A binder for this site on a SnoaL-like domain-containing protein, from the Asgard group, faces a problem of mixed chemistry. An acidic loop lies beside a helical surface where lysines and glutamates surround a few small or nonpolar side chains. Covering the nonpolar parts means displacing water from nearby charges and backbone groups, which then need other partners.

Target sequence: MLTTNPKLIAEVKSFFEEFVAAYPKDDLDRYLNLFSQDENLVMFGTSHKWLGWEEYKTAPAEEKERLGEITLTYDWLKINTHESVAWIASEVKVQFKVGEEWRIIPARLTGVVKKFQDKWKIVQGHISVSG

Starting binder, an 89-residue minibinder: GRRVLVKEIVPLKKEVDREEVRKFLKKALKKNAKKFGFKLSKRGALRYLVEKDKIWVFLIFPVKNEEEREKLKKILEEIKKEFIEKFLQ

Predicted structure:
Amino acid sequence: MLTTNPKLIAEVKSFFEEFVAAYPKDDLDRYLNLFSQDENLVMFGTSHKWLGWEEYKTAPAEEKERLGEITLTYDWLKINTHESVAWIASEVKVQFKVGEEWRIIPARLTGVVKKFQDKWKIVQGHISVSG
Amino acid sequence: GRRVLVKEIVPLKKEVDREEVRKFLKKALKKNAKKFGFKLSKRGALRYLVEKDKIWVFLIFPVKNEEEREKLKKILEEIKKEFIEKFLQ
Repeated sequence: MLTTNPKLIAEVKSFFEEFVAAYPKDDLDRYLNLFSQDENLVMFGTSHKWLGWEEYKTAPAEEKERLGEITLTYDWLKINTHESVAWIASEVKVQFKVGEEWRIIPARLTGVVKKFQDKWKIVQGHISVSG
Repeated sequence: GRRVLVKEIVPLKKEVDREEVRKFLKKALKKNAKKFGFKLSKRGALRYLVEKDKIWVFLIFPVKNEEEREKLKKILEEIKKEFIEKFLQ
């Protein structure tokens, strides 16, 4: 029988809400501090991958060129925790502009977060378009 | 037009105040965009990343043609010069 940890689930849910709400602003530090900044970070986007922090640290600026301003919301979220690690799954909606037209793309998101000291960080992430 | 990204890396010799950097870069962008006749679309953005020994500065804006891309590059070059004068001198 699986035992849930409501406190950890609440912490990870709060972290996920911050991640969804925290779109990169002019100073990239606040967004990038949600990520583990080491060589073991792995991020998959819909058409690109980043292996390690040195590749990922410029991605928010580079993705702005490709996607423009994006808004992320989610339909559902599943959180599993074990000790200082959590893995999550979600169906999200990615909203962005192409020229003057808004586009909304449903996507599948999975991720692994780990608690370092007293802060959760993303150590692995993957987003793919449904289809 | 399609968004383009231009970037510059500016060396840092000392720790900088992030809010001071933010205010400076926003002001410098507005000033230089006006100087070069470049319209700052709401579809665009200024982004920056402060590291221990350098700052990355990105401008991401729609451009209509190569002339506008060159203006954007020149704007960023001027911002870099002004940044160096303010923070490294």

Every structure and binding outcome here is computed, and none is measured. Each variant is built on, and compared with, the incumbent, the best design up to that point. Changes are always made in the binder.

## Y48L

Y48, in the binder's second strand, lies against target D26 and D27, and its backbone hydrogen-bonds to that of target D26 and L28. In the Y48L mutant, predicted binding is greatly diminished. The model finds no reliable placement for the binder. Leucine has the same backbone groups, so the loss suggests that the tyrosine side chain helps seat the strand against the acidic loop.

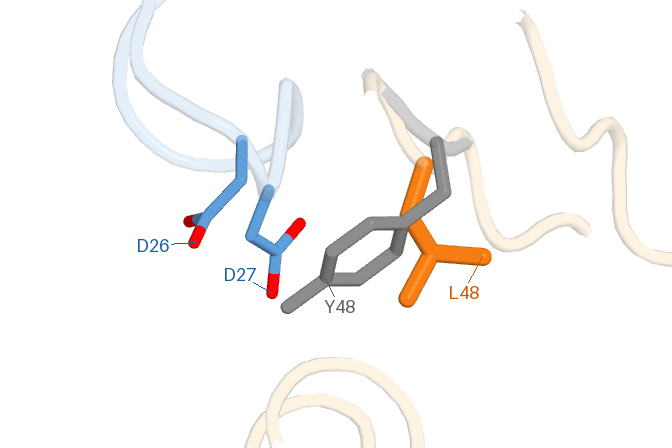
Y48L overlaid on the incumbent's pose near target D26 and D27, with the old side chain gray, the new one orange and target residues blue. These views use one predicted model apiece and draw its polar contacts as dashes; the text counts only contacts that most of the models share.

## R3N

R3, in the first strand, rests on target E65 and hydrogen-bonds to the backbone of target K64 and E65. The binder bearing R3N is predicted to hold the target less well than the incumbent. Asparagine still touches E65 and bonds to K64, but loses the bond to E65. Arginine's long reach and branched hydrogen-bond donor probably suit this helix end better.

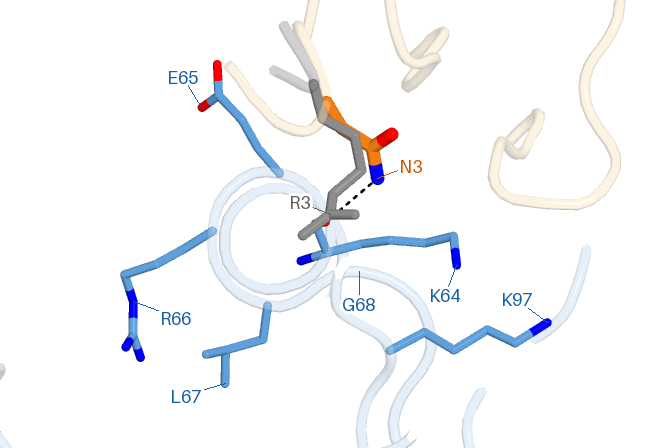
R3N with target K64 through G68, and K97.

## R22F

R22, in the first helix, leans on target D26. For the R22F variant, the computed strength of binding shrinks sharply, and no dependable complex emerges. A phenyl ring offers a carboxylate neither charge nor hydrogen bonds, a likely source of the penalty.

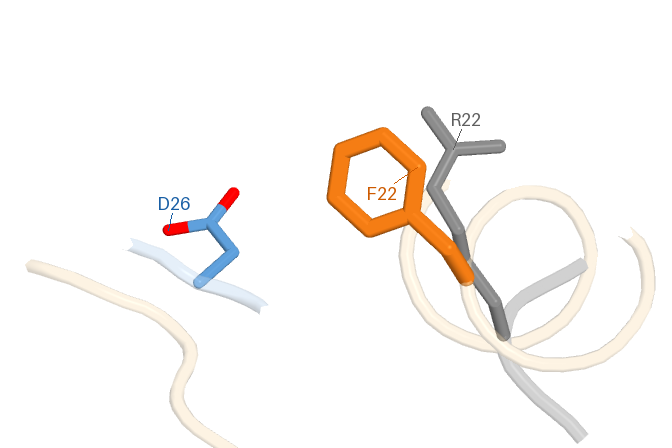
R22F beside target D26.

## Y48I and W56L

This variant changes Y48, on target D26 and D27, together with W56, which covers target K57 and T58 from the third strand. It seems from the prediction to bind far less strongly than the incumbent. Its position on the target is unresolved. Both changes trade a broad ring for a smaller aliphatic group, and their effects cannot be separated.

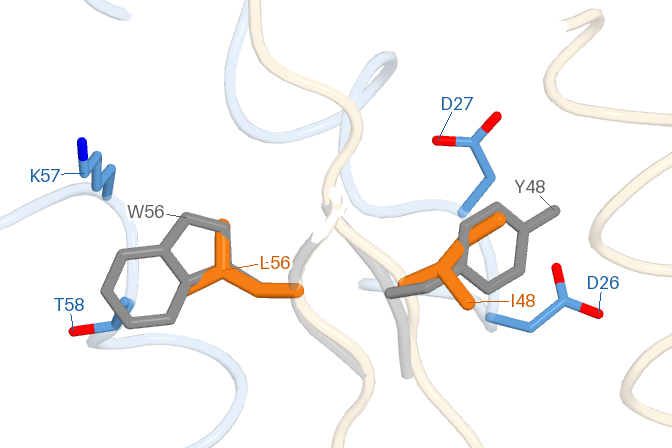
Y48I and W56L overlaid on the incumbent's pose, with target D26, D27, K57 and T58.

## R18N

R18, in the first helix, forms salt bridges with target D27 and D29. When R18N is modelled, the complex is destabilized. Asparagine manages a hydrogen bond to D27, but the bridges disappear, and binder R22 leaves target D26. Binder L49 gains contact with target L28 and D29, evidently too little to replace a positive charge beside the aspartates.

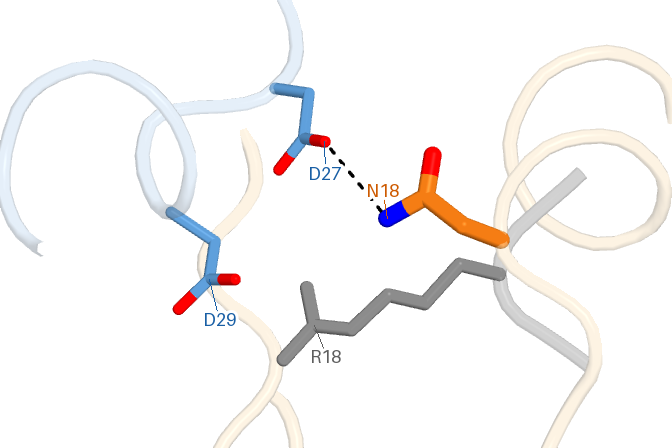
R18N with target D27 and D29.

## R47Y and V50L

Both positions lie in the second strand. R47 contacts target K25, D26 and L28, hydrogen-bonds to the backbone of target P24 and K25, and pairs with target E69, but sits near the like charge of target K64. V50 has no lasting contact with the target. In the double mutant, predicted binding is enhanced, and this variant becomes the incumbent.

Y47 gives up the arginine's hydrogen bonds and salt bridge, and spreads across target P24, K25, D26, L28, A61 and K64. Nearby, binder Y48 gains a hydrogen bond to target D27. A neutral ring plausibly fills the space between loop and helix while relieving repulsion from K64. L50 stays away from the target, but it could act through the fold, so the credit belongs to the pair.

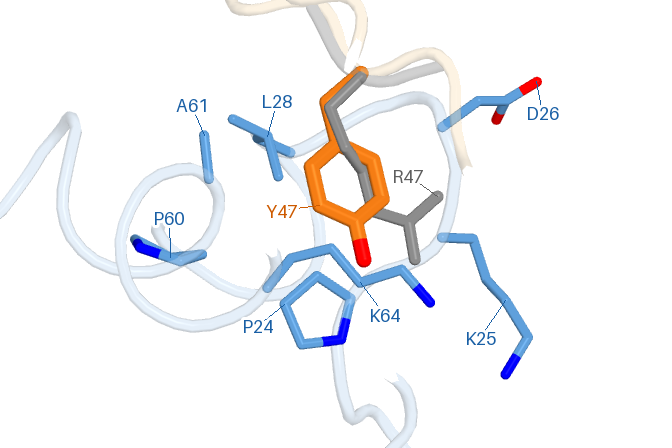
R47Y among target P24, K25, D26, L28, P60, A61 and K64.

## R18Y and Y48F

In the new incumbent, R18 touches target D27 and D29 and keeps its salt bridge to D27, to which Y48 also hydrogen-bonds. The binder bearing R18Y and Y48F is expected to stick far worse than the incumbent. It cannot be docked with confidence. The changes remove a charge and a hydroxyl from around the same aspartate, and either loss could matter.

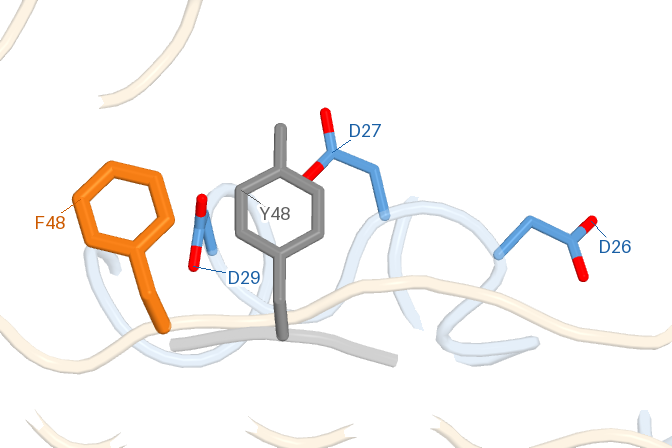
Y48F with target D26, D27 and D29.

## Y47D and Y48Q

These neighboring tyrosines cover the target loop from P24 to L28, with Y47 also reaching target A61 and K64. For the Y47D and Y48Q variant, predicted binding strength falls steeply. No convincing arrangement is found. Losing both rings while adding a carboxylate near an acidic loop offers several possible causes.

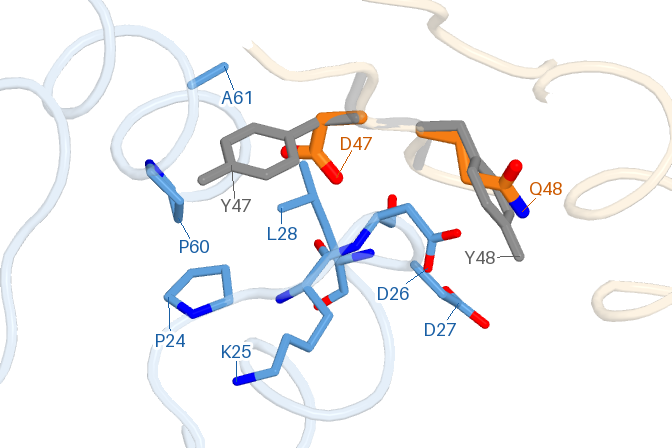
Y47D and Y48Q overlaid on the incumbent's pose, with target P24 through L28, P60 and A61.

## L46I and Y48W

L46, in the second strand, only grazes target D26, while Y48 lies against target D26 and D27. It seems that this variant binds much less strongly than the incumbent in the model, which leaves its placement uncertain. Tryptophan is aromatic but bulkier and lacks the hydroxyl, although the isoleucine could equally be responsible.

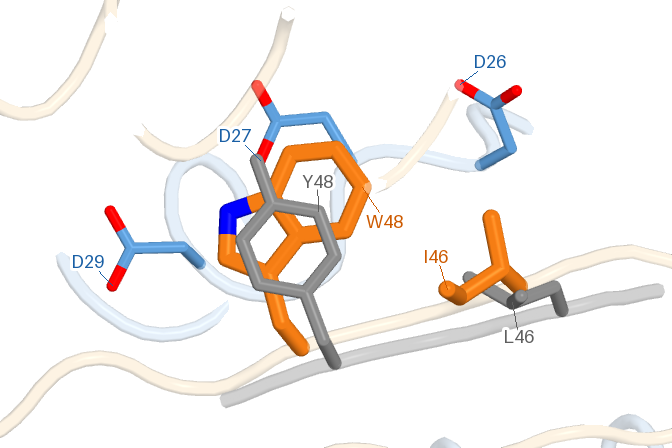
L46I and Y48W near target D26, D27 and D29.

## L46V

Here L46, with its faint contact to target D26, changes alone. When L46V is modelled, the complex is greatly destabilized. Valine still brushes D26, and binder Y47 and Y48 gain hydrogen bonds to target K64 and D29, respectively. However, binder R18 loses its bridge to target D27, and binder R22 slips off D26. Leucine may help position the first helix against the loop.

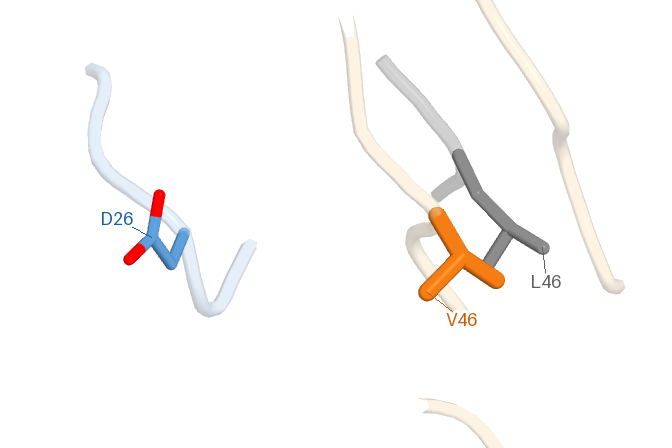
L46V near target D26.

## K54P and F58D

In the third strand, K54 sits near the like charge of target K57, and F58 covers target L28, T58 and A61. In the mutant with K54P and F58D, predicted binding is severely diminished. No credible complex results. Any relief of repulsion is probably outweighed by placing a charge on a largely nonpolar patch, by proline disrupting the strand, or by both.

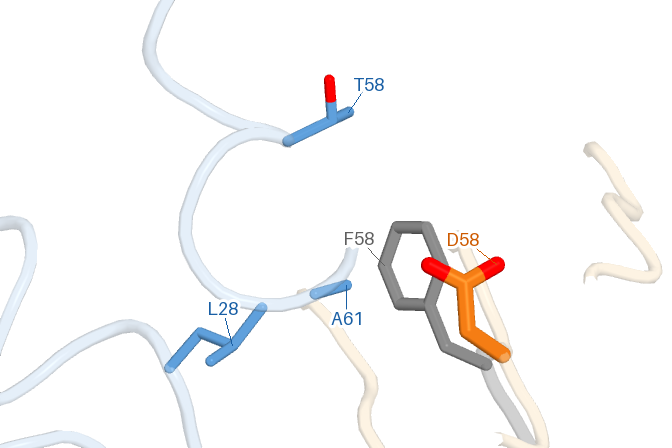
F58D overlaid on the incumbent's pose, with target L28, T58 and A61.

## L88N

L88, near the end of the second helix, makes no sustained contact with the target. The binder bearing L88N is predicted to stick much worse than the incumbent. N88 also stays clear, yet binder R18 loses its hold on target D27 and D29, while binder Y47 and Y48 gain hydrogen bonds to the loop's backbone. The effect looks indirect, perhaps arising from looser packing within the binder.

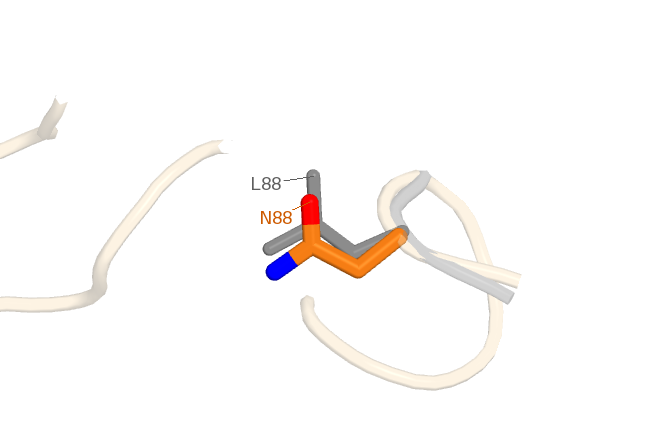
L88N, with the old binder overlaid on the new pose and no target residue close enough to draw.

## L46Y

This change puts a large ring at L46, which just skims target D26. For the L46Y variant, the computed strength of binding shrinks drastically, and the binder has no well-defined placement. With smaller valine also faring poorly, the position appears to need leucine's particular shape.

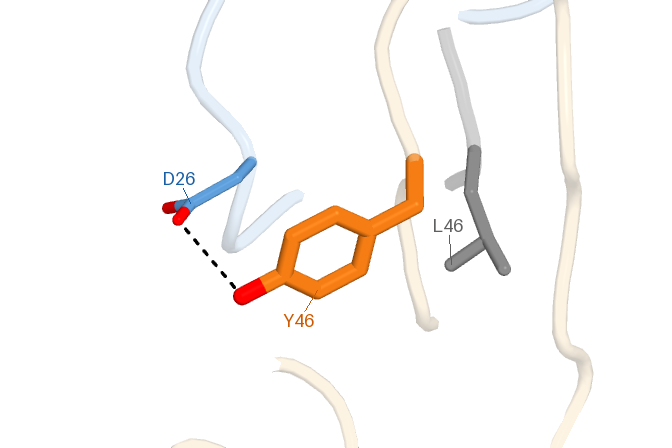
L46Y near target D26.

## E8M

E8, in the first strand, has no regular partner on the target. It seems that the E8M variant binds more strongly than the incumbent, by prediction, and it becomes the new incumbent with R47Y and V50L retained. M8 also stays off the target, while binder Y47 gains a hydrogen bond to the backbone of target P24. The contacts do not explain how the change produces this gain.

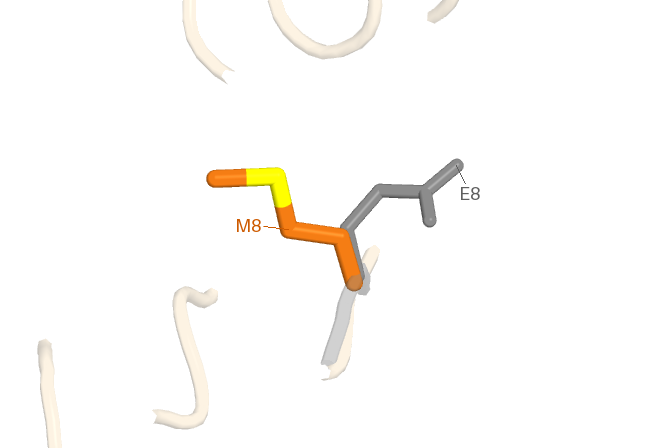
E8M, with no target residue close enough to draw.

## L5I and R43I

L5, in the first strand, rests against target A61 and E65, and R43, in a loop, lightly touches target K64 and K97. When L5I and R43I are modelled together, the complex is heavily destabilized. Its geometry cannot be assigned reliably. Isoleucine's branch next to the backbone may spoil the fit at position 5, or the loop may need its polar residue.

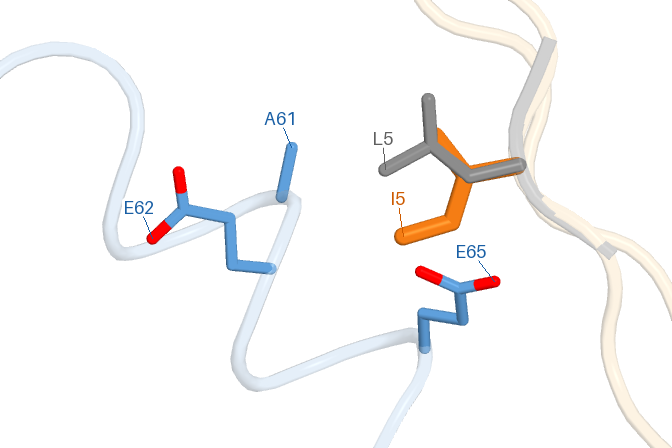
L5I overlaid on the incumbent's pose, with target A61, E62 and E65.

## R3K and L88N

R3 now hydrogen-bonds to the backbone of target K64, E65 and R66 and touches target G68, while L88 remains outside the interface. In the mutant with R3K and L88N, predicted binding is greatly diminished. Lysine keeps the charge but makes only glancing contacts, and binder Y47 loses its bond to target P24 and its contact with target P60 and A61. Since L88N was costly by itself, lysine's share is unclear.

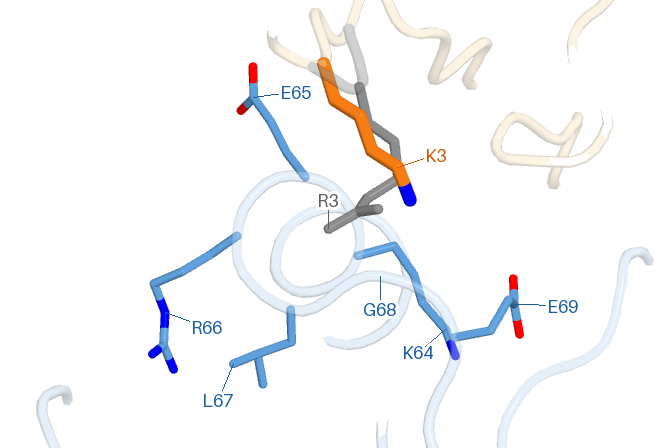
R3K with target K64 through E69.

## L5F and R43Y

Aromatic rings replace L5, on target A61 and E65, and R43, at the fringe of target K64 and K97. The binder bearing L5F and R43Y is expected to stick far worse than the incumbent. No trustworthy bound structure appears. Crowding is possible, but both variants at these positions remove leucine and arginine together, so neither loss can be singled out.

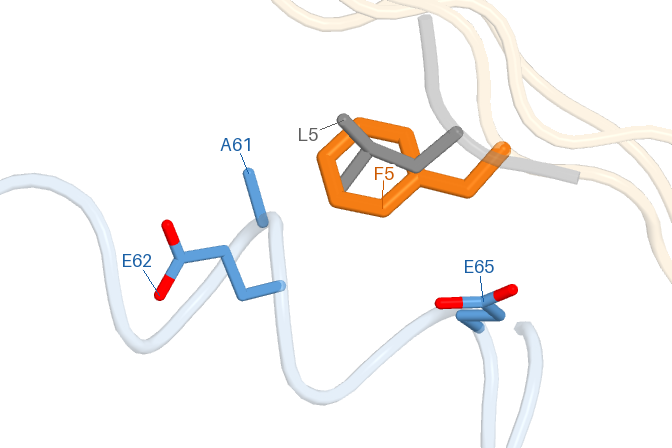
L5F with target A61, E62 and E65.

## R18H

R18 bridges to target D27 and lies against target D29. For the R18H variant, predicted binding strength drops sharply, and the model cannot settle on a complex. Histidine is shorter and mostly neutral, so, like asparagine, it probably cannot supply the charge and reach these aspartates favor.

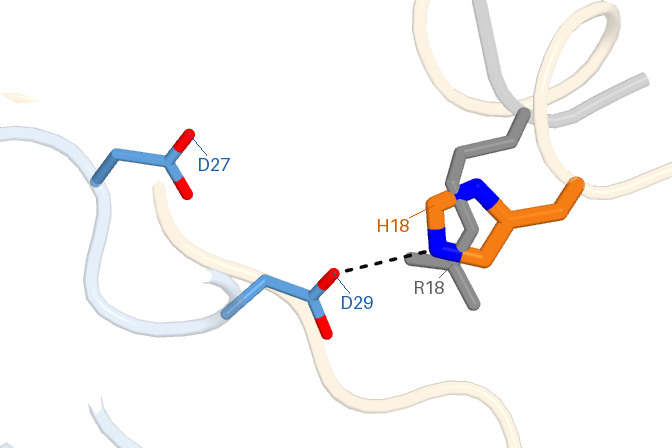
R18H with target D27 and D29.

## What the target asks of a binder

The best design carries E8M, R47Y and V50L. Its predicted binding is far better than that of the starting binder, and its interface is modelled with confidence.

Final sequence: GRRVLVKMIVPLKKEVDREEVRKFLKKALKKNAKKFGFKLSKRGALYYLLEKDKIWVFLIFPVKNEEEREKLKKILEEIKKEFIEKFLQ

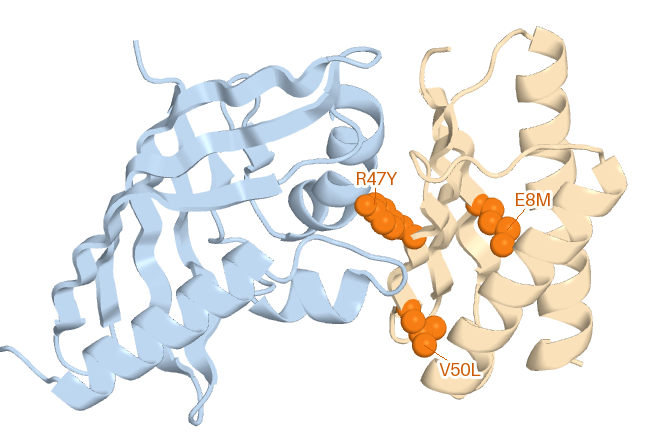
The final complex, with the target pale blue, the binder pale orange and the side chains that differ from the start as orange spheres.

The predictions favor positive charge facing the acidic loop. Binder R18 pairs with target D27, and binder R22 and K26 pair with target D26. Alongside them, binder Y48 joins the loop through its backbone and hydrogen-bonds to D27. At the end of the target helix, arginine is favored at binder position 3, where it bonds to the backbone from K64 to R66.

Between these polar anchors, the models favor broad, uncharged side chains. Binder Y47, introduced with L50, spans target P24, L28, P60 and A61. Binder L5, L49, W56, F58 and I60 cover the adjoining helical surface, though none was changed alone.

The predictions argue against neutralizing binder R18 or R22, and against replacing binder Y48, since every variant that does so fares poorly. They also discourage treating positions with little or no target contact as free to vary: binder L46 and L88 are best left as leucines, and methionine is favored over glutamate at position 8.